# Designing a Minibinder for NusB, One Mutation at a Time

NusB is a bacterial protein that helps RNA polymerase read through termination signals. The target here is the transcription antitermination protein NusB from Betaproteobacteria, and the binder is an 80-residue minibinder. Every structure and every effect on binding below was computed with a structure prediction model; nothing was measured.

Target sequence: MVNIYSMKKINSRRKSRELVMKSIYRGIMNTFDYAGIKKDIQDDPDYCRCDEEFYNSFIDGIKESYQEIIEDLNNFMDKKKEELNPIELSILVVAYYELKTRVDIPFKVSINEALEITKNFGGQESFKFVNGSLDKVAKKYRALEIN

Starting binder sequence: GESLADKIVKAAAGMSYDELTILIVALGRLAIKSKDFEGFYKLGERIAKAVKDPEIRKKFIKFFAKIAKNVKKVEEKANQ

A model of the two together, with the target as the first chain:
Amino acid sequence: MVNIYSMKKINSRRKSRELVMKSIYRGIMNTFDYAGIKKDIQDDPDYCRCDEEFYNSFIDGIKESYQEIIEDLNNFMDKKKEELNPIELSILVVAYYELKTRVDIPFKVSINEALEITKNFGGQESFKFVNGSLDKVAKKYRALEIN
Amino acid sequence: GESLADKIVKAAAGMSYDELTILIVALGRLAIKSKDFEGFYKLGERIAKAVKDPEIRKKFIKFFAKIAKNVKKVEEKANQ
């Protein structure tokens, strides 16, 4: 047996979530060219440490339901549209998709991961806003898990 | 009497897509907690057949397939 077969890549779903957020941010700030976005993200220094299947599954799923995600997210945010930070929106899109679809991931993990991205990429006030918004999302889709 | 599953399927027939997404996510979480995976897959298929609006049914089938795929990951790990 070749020892390479038994070696493990550093599994970093956290890195994948960050890359998805960056990809969505680029789409918001420019145009949602998902093929170009997926190609360009491969130049990110963290790409080699991400879980590619996890990244691709999120991007493809968000692509299929982006308008639906945006419309539903309006029900969970306390900010007016004029106050909307594109970084915060990108984080919320990724976390909303995870909470709604990845029933295999505990909701507290999903929220914690979004808040870690918020600490690294958001502004000082972003943490409270993202946390409050995602608490409401979880109450809608993960109610049984909360109790 | 009528089973809980029968009641759920009857109620689902007239549900909006939003209500169906909430329902199937909740059922998926329950299946993971109870380890009743086959019951979940069968119930989801029954719900899909019961949805009256063809456009809602089409959207629900796609969403259900995604949830079922993620439930299946848990089932496969549990069978090791």
């Amino acid at each position: 047996m070749v020892n390479i077969y038994s070696m493990k890549k550093i599994n970093s779903r956290r890195k994948s979530r960050e890359l998805v957020m960056k990809s969505i941010y680029r789409g918001i700030m420019n145009t949602f060219d998902y093929a170009g976005i997926k190609k360009d993200i491969q130049d990110d220094p963290d790409y080699c440490r991400c879980d590619e299947e996890f990244y691709n599954s999120f991007i493809d799923g968000i692509k299929e339901s982006y308008q639906e995600i945006i419309e539903d997210l309006n029900n969970f945010m306390d900010k007016k549209k004029e106050e909307l930070n594109p970084i915060e929106l990108s984080i919320l899109v990724v976390a909303y998709y995870e909470l709604k679809t990845r029933v295999d991931i505990p909701f507290k993990v999903s929220i914690n991961e979004a808040l870690e991205i918020t600490k690294n990429f958001g502004g000082q006030e972003s943490f409270k806003f993202v946390n409050g918004s995602l608490d409401k999302v979880a109450k809608k889709y993960r109610a049984l898990e909360i109790n | 009497g009528e089973s809980l599953a029968d009641k759920i399927v009857k109620a689902a027939a007239g549900m909006s897509y939003d209500e169906l997404t909430i329902l199937i996510v909740a059922l998926g979480r329950l299946a993971i907690k109870s380890k009743d995976f086959e019951g979940f897959y069968k119930l989801g298929e029954r719900i899909a057949k019961a949805v009256k609006d063809p456009e809602i049914r089409k959207k629900f089938i796609k969403f259900f397939a995604k949830i079922a795929k993620n439930v299946k990951k848990v089932e496969e790990k549990a069978n090791q």

The binder meets the target mainly through helices 2 and 4. In the starting model, helix 2 places Ile22, Val25, Arg29 and Ile32 along the target's Lys140–Glu145 stretch and the nearby Val103. Helix 4 places Phe63, Lys66, Ile67, Asn70 and Val74 along the target's Lys100–Asp104 segment. The site is mixed: greasy patches lie among lysines, arginines and acids. Each variant below is compared with the current lead, the best design so far.

## 1. R29Y

Problem: Binder position 29, on helix 2, faces both an acid and an arginine on the target. A positive side chain suits one and not the other. What's the verdict on swapping it for an aromatic ring, R29Y?

Solution: Unfavourable, with much weaker predicted binding, so the current lead stands. Arg29 forms a salt bridge with the target's Glu145, hydrogen-bonds to the backbone of Val103 and lies close to the like-charged Arg142. With Tyr29, the model finds no placement it trusts. Losing the positive partner for Glu145 may be part of the reason in this background.

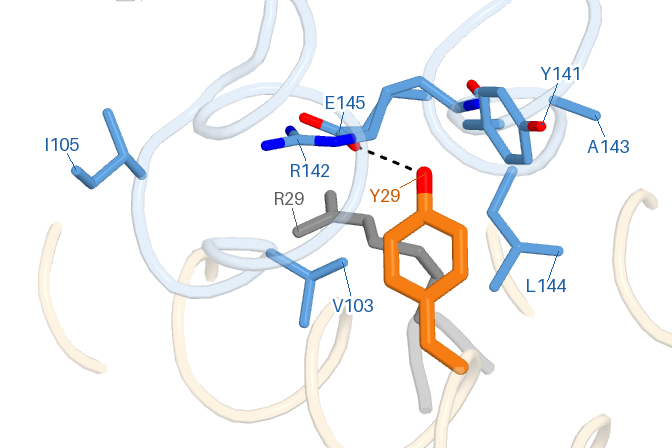
Close-up of R29Y, with the old side chain in gray, the new one in orange and target residues including Val103, Arg142 and Glu145 in blue. These views use one predicted model apiece and draw its polar contacts as dashes; some don't hold up in repeat predictions, and the text doesn't count them.

## 2. V71I

Problem: Binder position 71, on helix 4, sits at the edge of the contact with the target's Val103. A larger greasy side chain could fill space there or crowd it. Does the V71I variant gain or lose affinity relative to the current lead?

Solution: It is predicted to lose a great deal of affinity, and Val71 stays. The contacts only partly explain this. Val71 makes slight contact with the target's Val103, while Ile71 rests firmly against it, and Lys73 gains a salt bridge with the target's Glu53. Elsewhere, Lys66 loses its hydrogen bond to the target's Tyr97 and Arg29 its contact with Arg142. The extra bulk may shift the helix slightly.

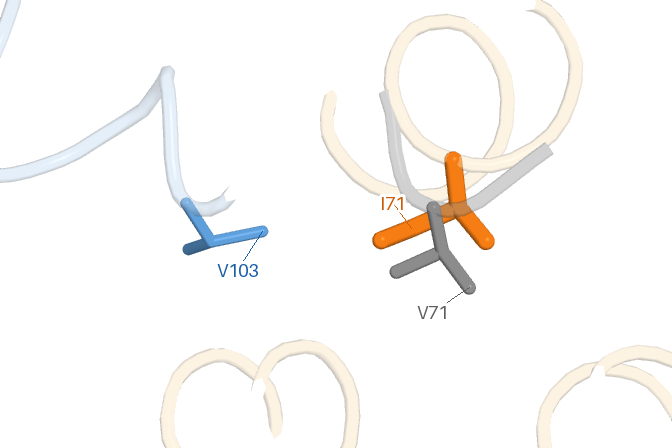
Close-up of V71I beside the target's Val103.

## 3. T21R, A26M, I32G and F63L

Problem: Three of these positions line helix 2 and one lies on helix 4, so charge, bulk and greasy surface all change together. Does combining T21R, A26M, I32G and F63L make the predicted association less stable?

Solution: Yes, much less stable in the model, and none of the four is kept. Thr21 and Phe63 had rested on the target's Lys100, Ala26 on Leu144 and Ile32 on Val103. The variant has no dependable pose, so its new contacts can't be read. Glycine at 32 removes a whole greasy side chain, which may hurt, but no single mutation can be blamed.

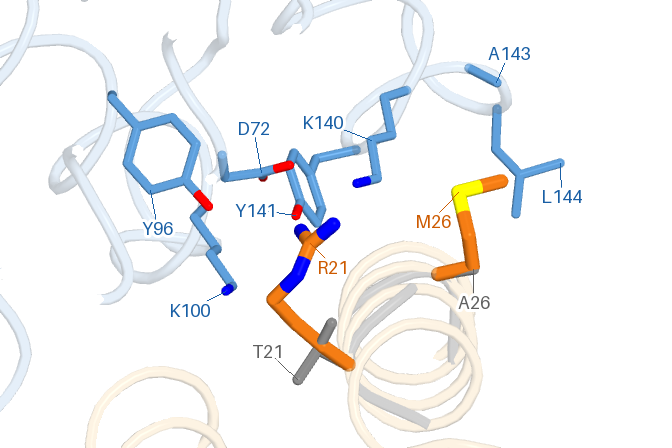
Close-up of T21R and A26M, with the variant laid onto the earlier design's pose, near the target's Lys100, Tyr141 and Leu144.

## 4. V25I

Problem: Binder position 25, in the middle of helix 2, faces a groove with both greasy and polar walls. Compared with the current lead, does V25I, which adds one carbon, improve predicted binding?

Solution: Yes, predicted binding improves, and Ile25 is carried forward. Val25 touches only the target's Val103, whereas Ile25 also reaches Lys100 and Tyr141. The likely reason is size: the longer side chain covers more of the target's surface. Thr21 also gains contact with Tyr141, although Arg29 gives up its contact with Arg142.

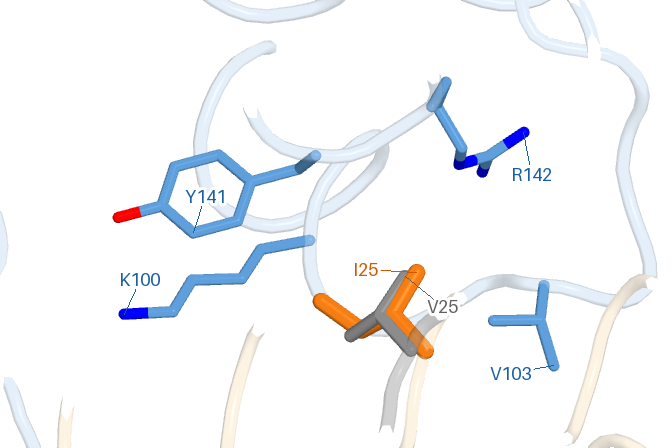
Close-up of V25I near the target's Lys100, Val103 and Tyr141.

## 5. I32V

Problem: Binder position 32, further along helix 2, needs to cover greasy surface near a target loop. What's the verdict on I32V, which trims one carbon and keeps the side chain nonpolar?

Solution: Unfavourable, with far weaker predicted binding, so Ile32 remains. Ile32 rests against the target's Val103; with Val32, the model gives no pose worth interpreting. Some greasy contact may be lost, but such a small change doesn't obviously account for so large a drop.

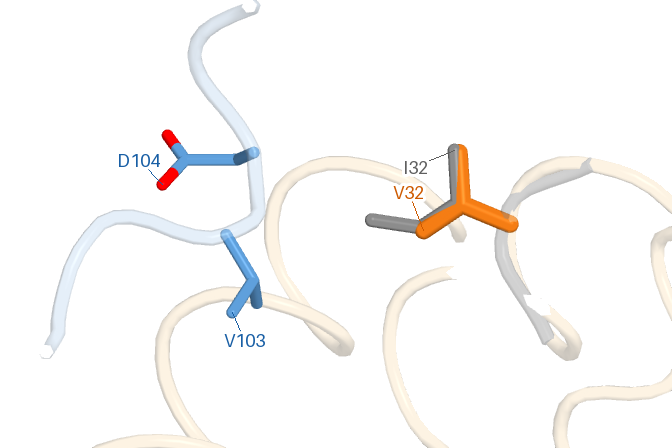
Close-up of I32V, with the variant laid onto the earlier design's pose, near the target's Val103 and Asp104.

## 6. K66L

Problem: Binder position 66, on helix 4, faces a part of the target that offers both hydrogen-bonding groups and nonpolar surface. Does the K66L variant gain or lose affinity relative to the current lead?

Solution: It gains affinity in the prediction, and Leu66 joins Ile25 in the lead. Lys66 hydrogen-bonds to the target's Tyr97 and touches Thr101; Leu66 keeps only the contact with Thr101. Two neighbouring contacts also go, Thr21 with Tyr141 and Asn70 with Arg102. Fewer contacts yet a better prediction suggests that a nonpolar side chain avoids the cost of burying lysine's charge.

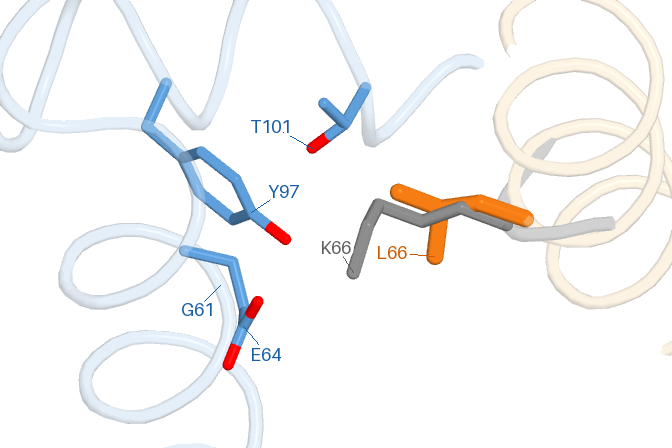
Close-up of K66L near the target's Gly61, Glu64, Tyr97 and Thr101.

## 7. R29Y, I32V, K62R and F63H

Problem: Positions 29 and 32 come up again, now with Ile25 and Leu66 in place and with changes on helix 4. Does the combination of R29Y, I32V, K62R and F63H make the predicted association less stable?

Solution: No, the association is predicted to become more stable, and all four mutations are carried forward. Arg29 gives up its salt bridge with the target's Glu145, while Tyr29 rests on Leu144 and Glu145. Val32 moves from Val103 to Asp104. Arg62 still touches Glu64 but no longer as a salt bridge, and His63 swaps contact with Lys100's side chain for a hydrogen bond to its backbone. Tyr17 gains a hydrogen bond to Glu68. R29Y and I32V each did badly alone in earlier leads, so context matters, and the credit can't be divided.

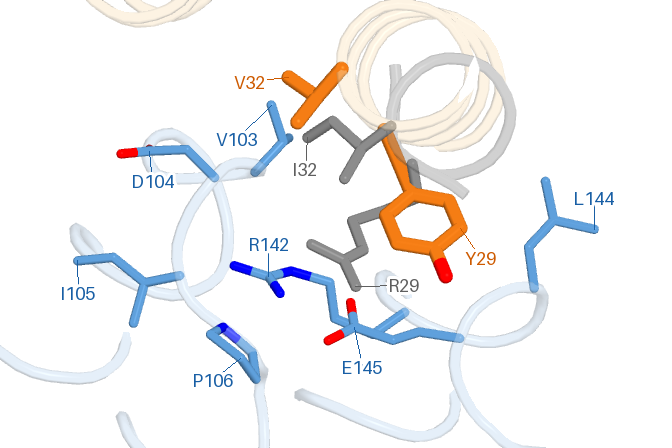
Close-up of R29Y and I32V near the target's Val103, Asp104, Leu144 and Glu145.

## 8. L66M

Problem: Binder position 66 now holds a branched, greasy leucine. Methionine is also nonpolar, but longer and more flexible. Compared with the current lead, does the L66M variant have improved predicted binding?

Solution: No, predicted binding is on a par, and Leu66 stays. Leu66 touches the target's Thr101, while Met66 spreads over Gly61, Tyr97 and Thr101, and Asn70 gains a hydrogen bond to Arg102. The added reach brings no predicted gain, perhaps because a flexible side chain pays more to be held still.

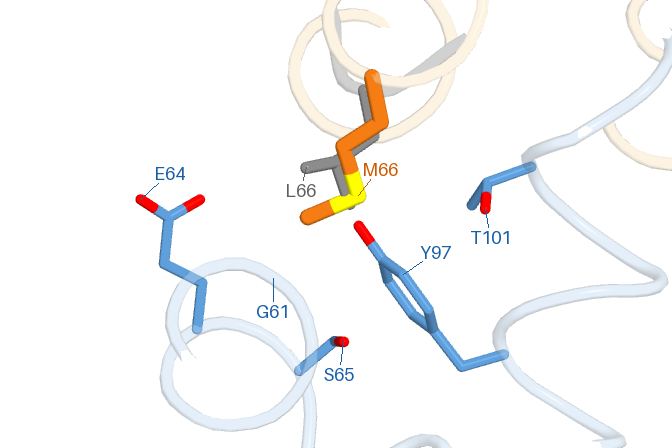
Close-up of L66M near the target's Gly61, Tyr97 and Thr101.

## 9. K77R

Problem: Binder position 77, near the end of helix 4, lies in a positively charged neighbourhood. What's the verdict on K77R, which changes the shape of the side chain but not its charge?

Solution: Neutral: predicted binding is about unchanged, and Lys77 is retained. Lys77 sits near the target's Lys9 and Arg13, all of them positive. Arg77 makes no steady contact with the target. Since both side chains carry the same charge, neither has an obvious advantage here.

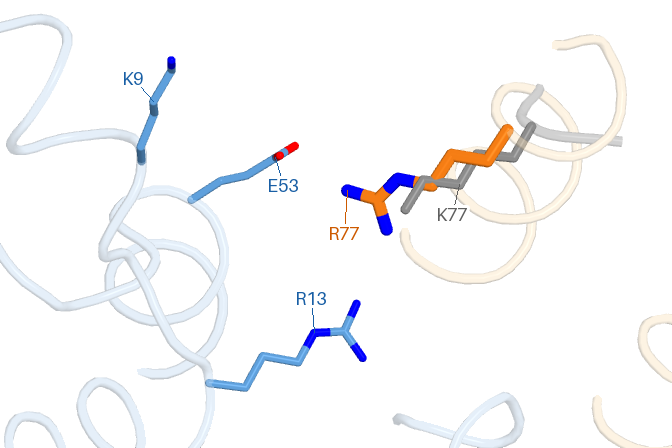
Close-up of K77R near the target's Lys9, Arg13 and Glu53.

## 10. I22D, L66D, N70Y and K73L

Problem: These positions span both helices, and the variant puts acids where greasy residues stood and a greasy residue where a charge stood. Does I22D, L66D, N70Y and K73L together gain or lose affinity?

Solution: It is predicted to lose affinity heavily, and the lead is unchanged. Ile22 had covered the target's Lys140 and Tyr141, Leu66 Thr101, and Asn70 Arg102, while Lys73 formed a salt bridge with Glu53. The variant has no reliable pose. Leucine can't replace that salt bridge, and aspartate is a poor stand-in for a greasy side chain, but the share of each mutation is unknown.

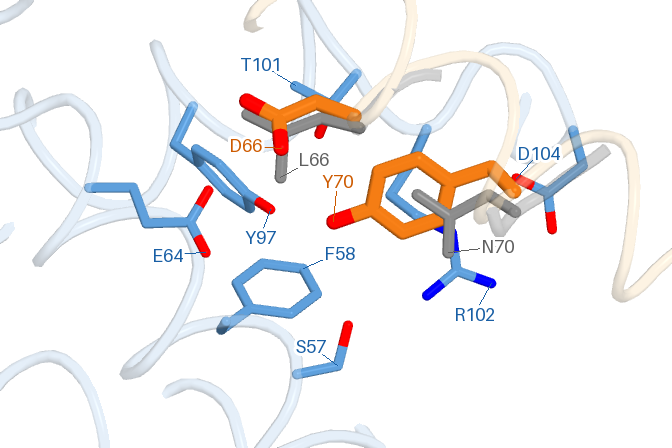
Close-up of N70Y and L66D, with the variant laid onto the earlier design's pose, near the target's Tyr97, Thr101 and Arg102.

## 11. I25L

Problem: Leucine and isoleucine have the same atoms but branch at different points, so binder position 25 can test shape alone. Does I25L make the predicted association less stable?

Solution: Yes, much less stable in the model, so Ile25 stays. Ile25 rests on the target's Lys100 and Tyr141. In the variant the binder docks differently, and Leu25 instead meets the target's Tyr25 and Ile87, with a hydrogen bond from its own backbone to Tyr25. With greasiness nearly equal, side-chain shape is the likely difference.

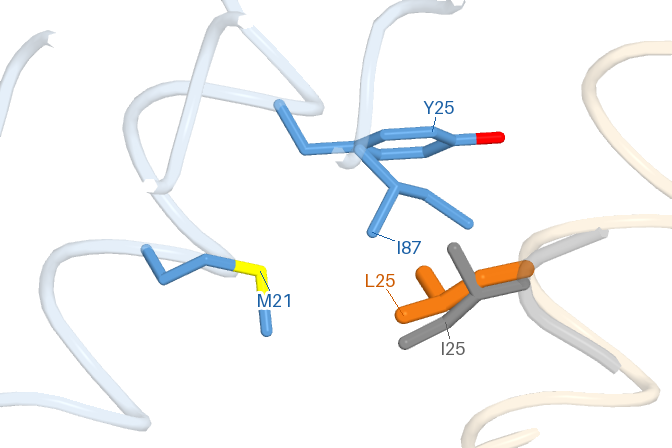
Close-up of I25L, with the old binder laid onto the new pose, near the target's Met21, Tyr25 and Ile87.

## 12. I25A

Problem: The same position can also test size, since alanine is nonpolar but small. Compared with the current lead, has the I25A variant improved its predicted binding?

Solution: No, predicted binding declines clearly, and Ile25 is kept. Ala25 only grazes the target's Lys100, Val103 and Tyr141, where Ile25 sat firmly against Lys100 and Tyr141. Nearby, His63 loses its hydrogen bond to Lys100's backbone and Leu66 its contact with Thr101. The smaller side chain probably leaves a gap.

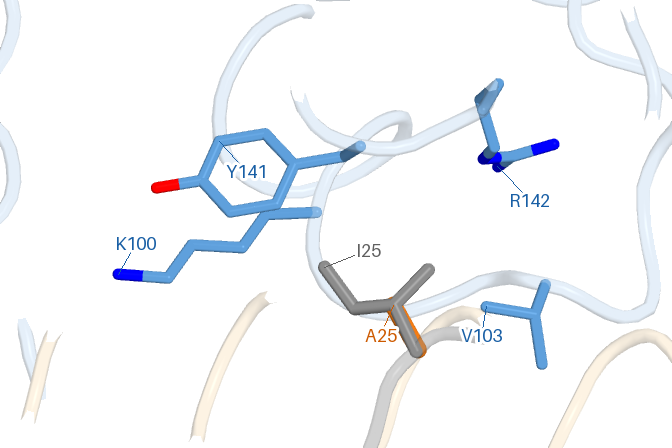
Close-up of I25A near the target's Lys100, Val103 and Tyr141.

## 13. R62I

Problem: Binder position 62, on helix 4, looks toward an acidic part of the target. What's the verdict on R62I, which replaces a positive charge with a greasy side chain?

Solution: Unfavourable, with far weaker predicted binding, so Arg62 remains. Arg62 lies against the target's Glu64. Ile62 finds no steady partner, and the whole binder settles in a different pose. Isoleucine has no charge to offer an acid, which may be why the original docking is no longer favoured.

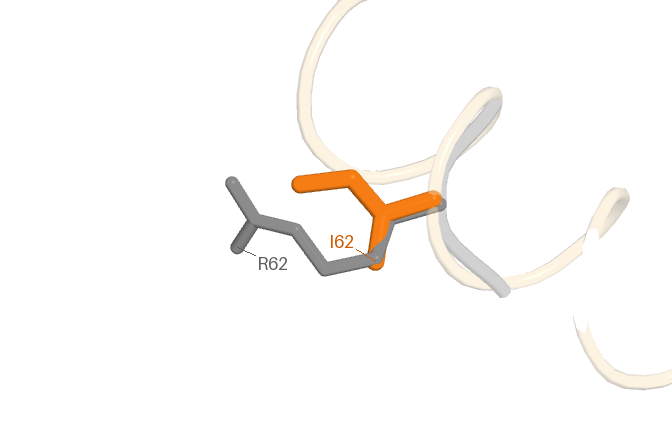
Close-up of R62I, with the old binder laid onto the new pose and no target residue close enough to be drawn.

## 14. I25N, Y29R, V32I and R62K

Problem: This variant puts the starting residues back at 29, 32 and 62 while placing a polar side chain at 25. Does I25N, Y29R, V32I and R62K together gain or lose affinity?

Solution: It loses a great deal of affinity in the prediction, and the lead stands. Arg29 regains a salt bridge with the target's Glu145, and Lys62 one with Glu64. Asn25 hydrogen-bonds to Lys100's backbone but gives up the contact with Tyr141, and Tyr17 loses Glu68. The regained salt bridges don't rescue the prediction. Polar Asn25 is a plausible culprit, though the bundle can't prove it.

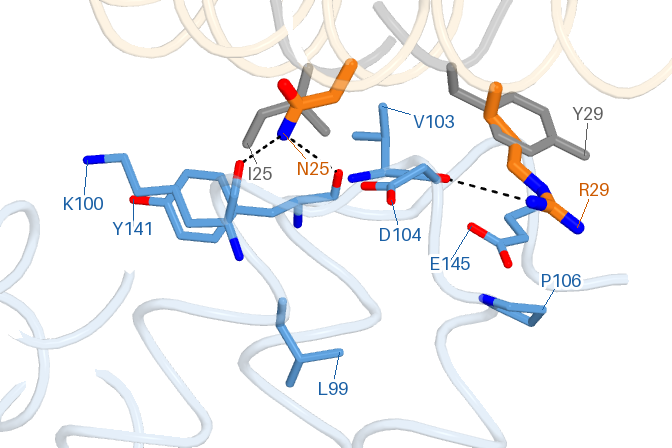
Close-up of Y29R and I25N near the target's Lys100, Val103, Tyr141 and Glu145.

## 15. I22Q, G28T, I67S and K73T

Problem: Two greasy contacts, a tight glycine and a charged residue all change here, across both helices. Does combining I22Q, G28T, I67S and K73T make the predicted association less stable?

Solution: Yes, far less stable in the model, and nothing is carried forward. Ile22 had covered the target's Lys140 and Tyr141, Ile67 had covered Thr101 and Val103, and Lys73 had paired with Glu53; Gly28 made only slight contact with Val103. No trustworthy pose remains. Swapping greasy side chains for polar ones may contribute, but the mutations can't be separated.

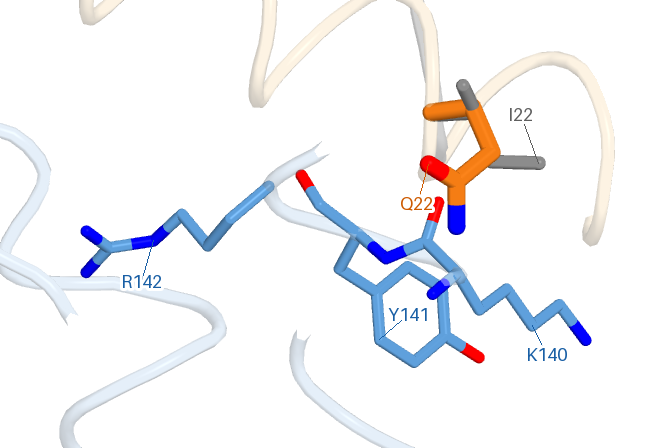
Close-up of I22Q, with the variant laid onto the earlier design's pose, near the target's Lys140, Tyr141 and Arg142.

## 16. L30E

Problem: Binder position 30, on helix 2, faces a greasy residue of the target. Compared with the current lead, does L30E, which brings in a negative charge, improve predicted binding?

Solution: No, predicted binding declines sharply, and Leu30 stays. Leu30 rests on the target's Leu144, a natural match of greasy surfaces. With Glu30 the model no longer commits to a pose. Placing a charge against leucine is probably costly.

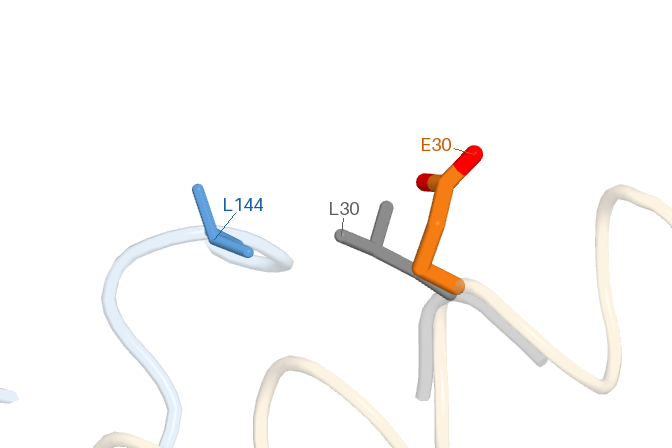
Close-up of L30E, with the variant laid onto the earlier design's pose, near the target's Leu144.

## 17. T21Q

Problem: Binder position 21, on helix 2, lies between a lysine and a tyrosine of the target. What's the verdict on T21Q, which offers a longer polar side chain?

Solution: Neutral: predicted binding is about the same, and Thr21 is kept. Thr21 touches the target's Tyr141. Gln21 keeps that contact and adds a hydrogen bond to Lys100. The new bond may be offset by the cost of ordering a longer side chain and stripping water from it.

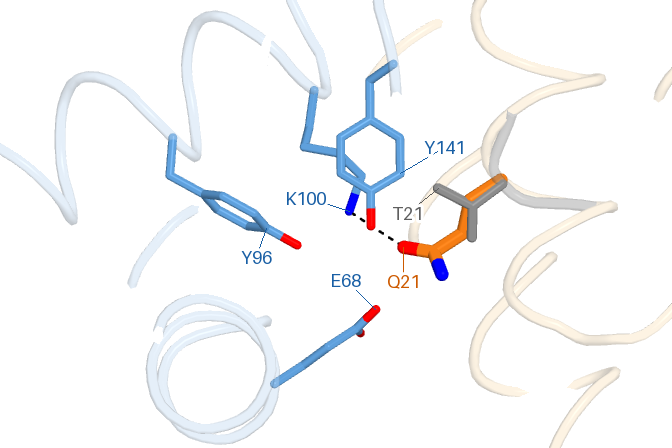
Close-up of T21Q near the target's Glu68, Lys100 and Tyr141.

## 18. I25N, L66E, I67V and N70L

Problem: This variant changes the centre of the interface on both helices, with polar or charged groups at 25 and 66 and nonpolar ones at 67 and 70. Does I25N, L66E, I67V and N70L together gain or lose affinity?

Solution: It is predicted to lose affinity heavily, and the lead keeps its residues. Ile25 had rested on the target's Lys100 and Tyr141, Leu66 on Thr101, Ile67 on Thr101 and Val103, and Asn70 on Arg102. The variant yields no confident placement. Polar groups at 25 and 66 may be to blame, but the four changes came together.

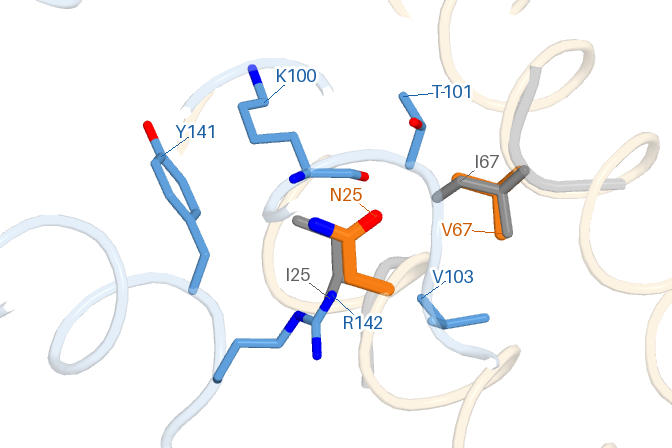
Close-up of I25N and I67V, with the variant laid onto the earlier design's pose, near the target's Lys100, Val103 and Tyr141.

## The final design

The best design overall is the lead that emerged from the seventh variant. It carries V25I, R29Y, I32V, K62R, F63H and K66L, and is predicted to bind far better than the start.

Final binder sequence: GESLADKIVKAAAGMSYDELTILIIALGYLAVKSKDFEGFYKLGERIAKAVKDPEIRKKFIRHFALIAKNVKKVEEKANQ

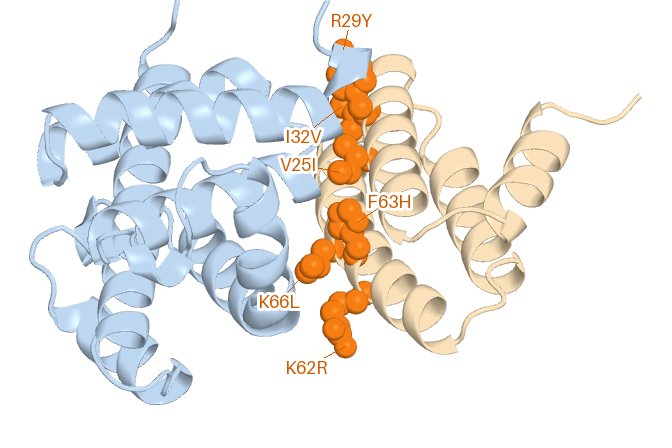
The whole final complex, with the target in pale blue, the binder in pale orange and the side chains that differ from the start as orange spheres.

## What this target wants from a binder

The predictions favor a greasy strip on helix 2. Position 25 gives the clearest lesson: isoleucine beats valine, alanine and leucine, so both size and shape count against the target's Lys100 and Tyr141. Position 30 favors leucine against Leu144, and glutamate there is best avoided. Ile22 covers Lys140 and Tyr141, but it changed only within failed groups, so its importance is likely rather than shown.

On helix 4, position 66 favors an uncharged, nonpolar side chain beside Thr101: leucine and methionine do equally well, and lysine does worse. Position 62 favors arginine over isoleucine near the acidic Glu64. Position 71 favors valine over the bulkier isoleucine. Keeping Ile67, Asn70 and Lys73, which meet Thr101 and Val103, Arg102, and Glu53 respectively, is the cautious choice, since they too changed only in groups that did badly.

Some positions depend on their surroundings. Tyr29 and Val32 fail alone in earlier leads but belong to the best design, alongside His63 and Arg62, so they are best tested together. Positions 21 and 77 tolerate the one single change tried at each. More contacts, or an extra hydrogen bond, don't guarantee a better prediction: what seems to matter most is a side chain whose size, shape and charge suit its neighbours.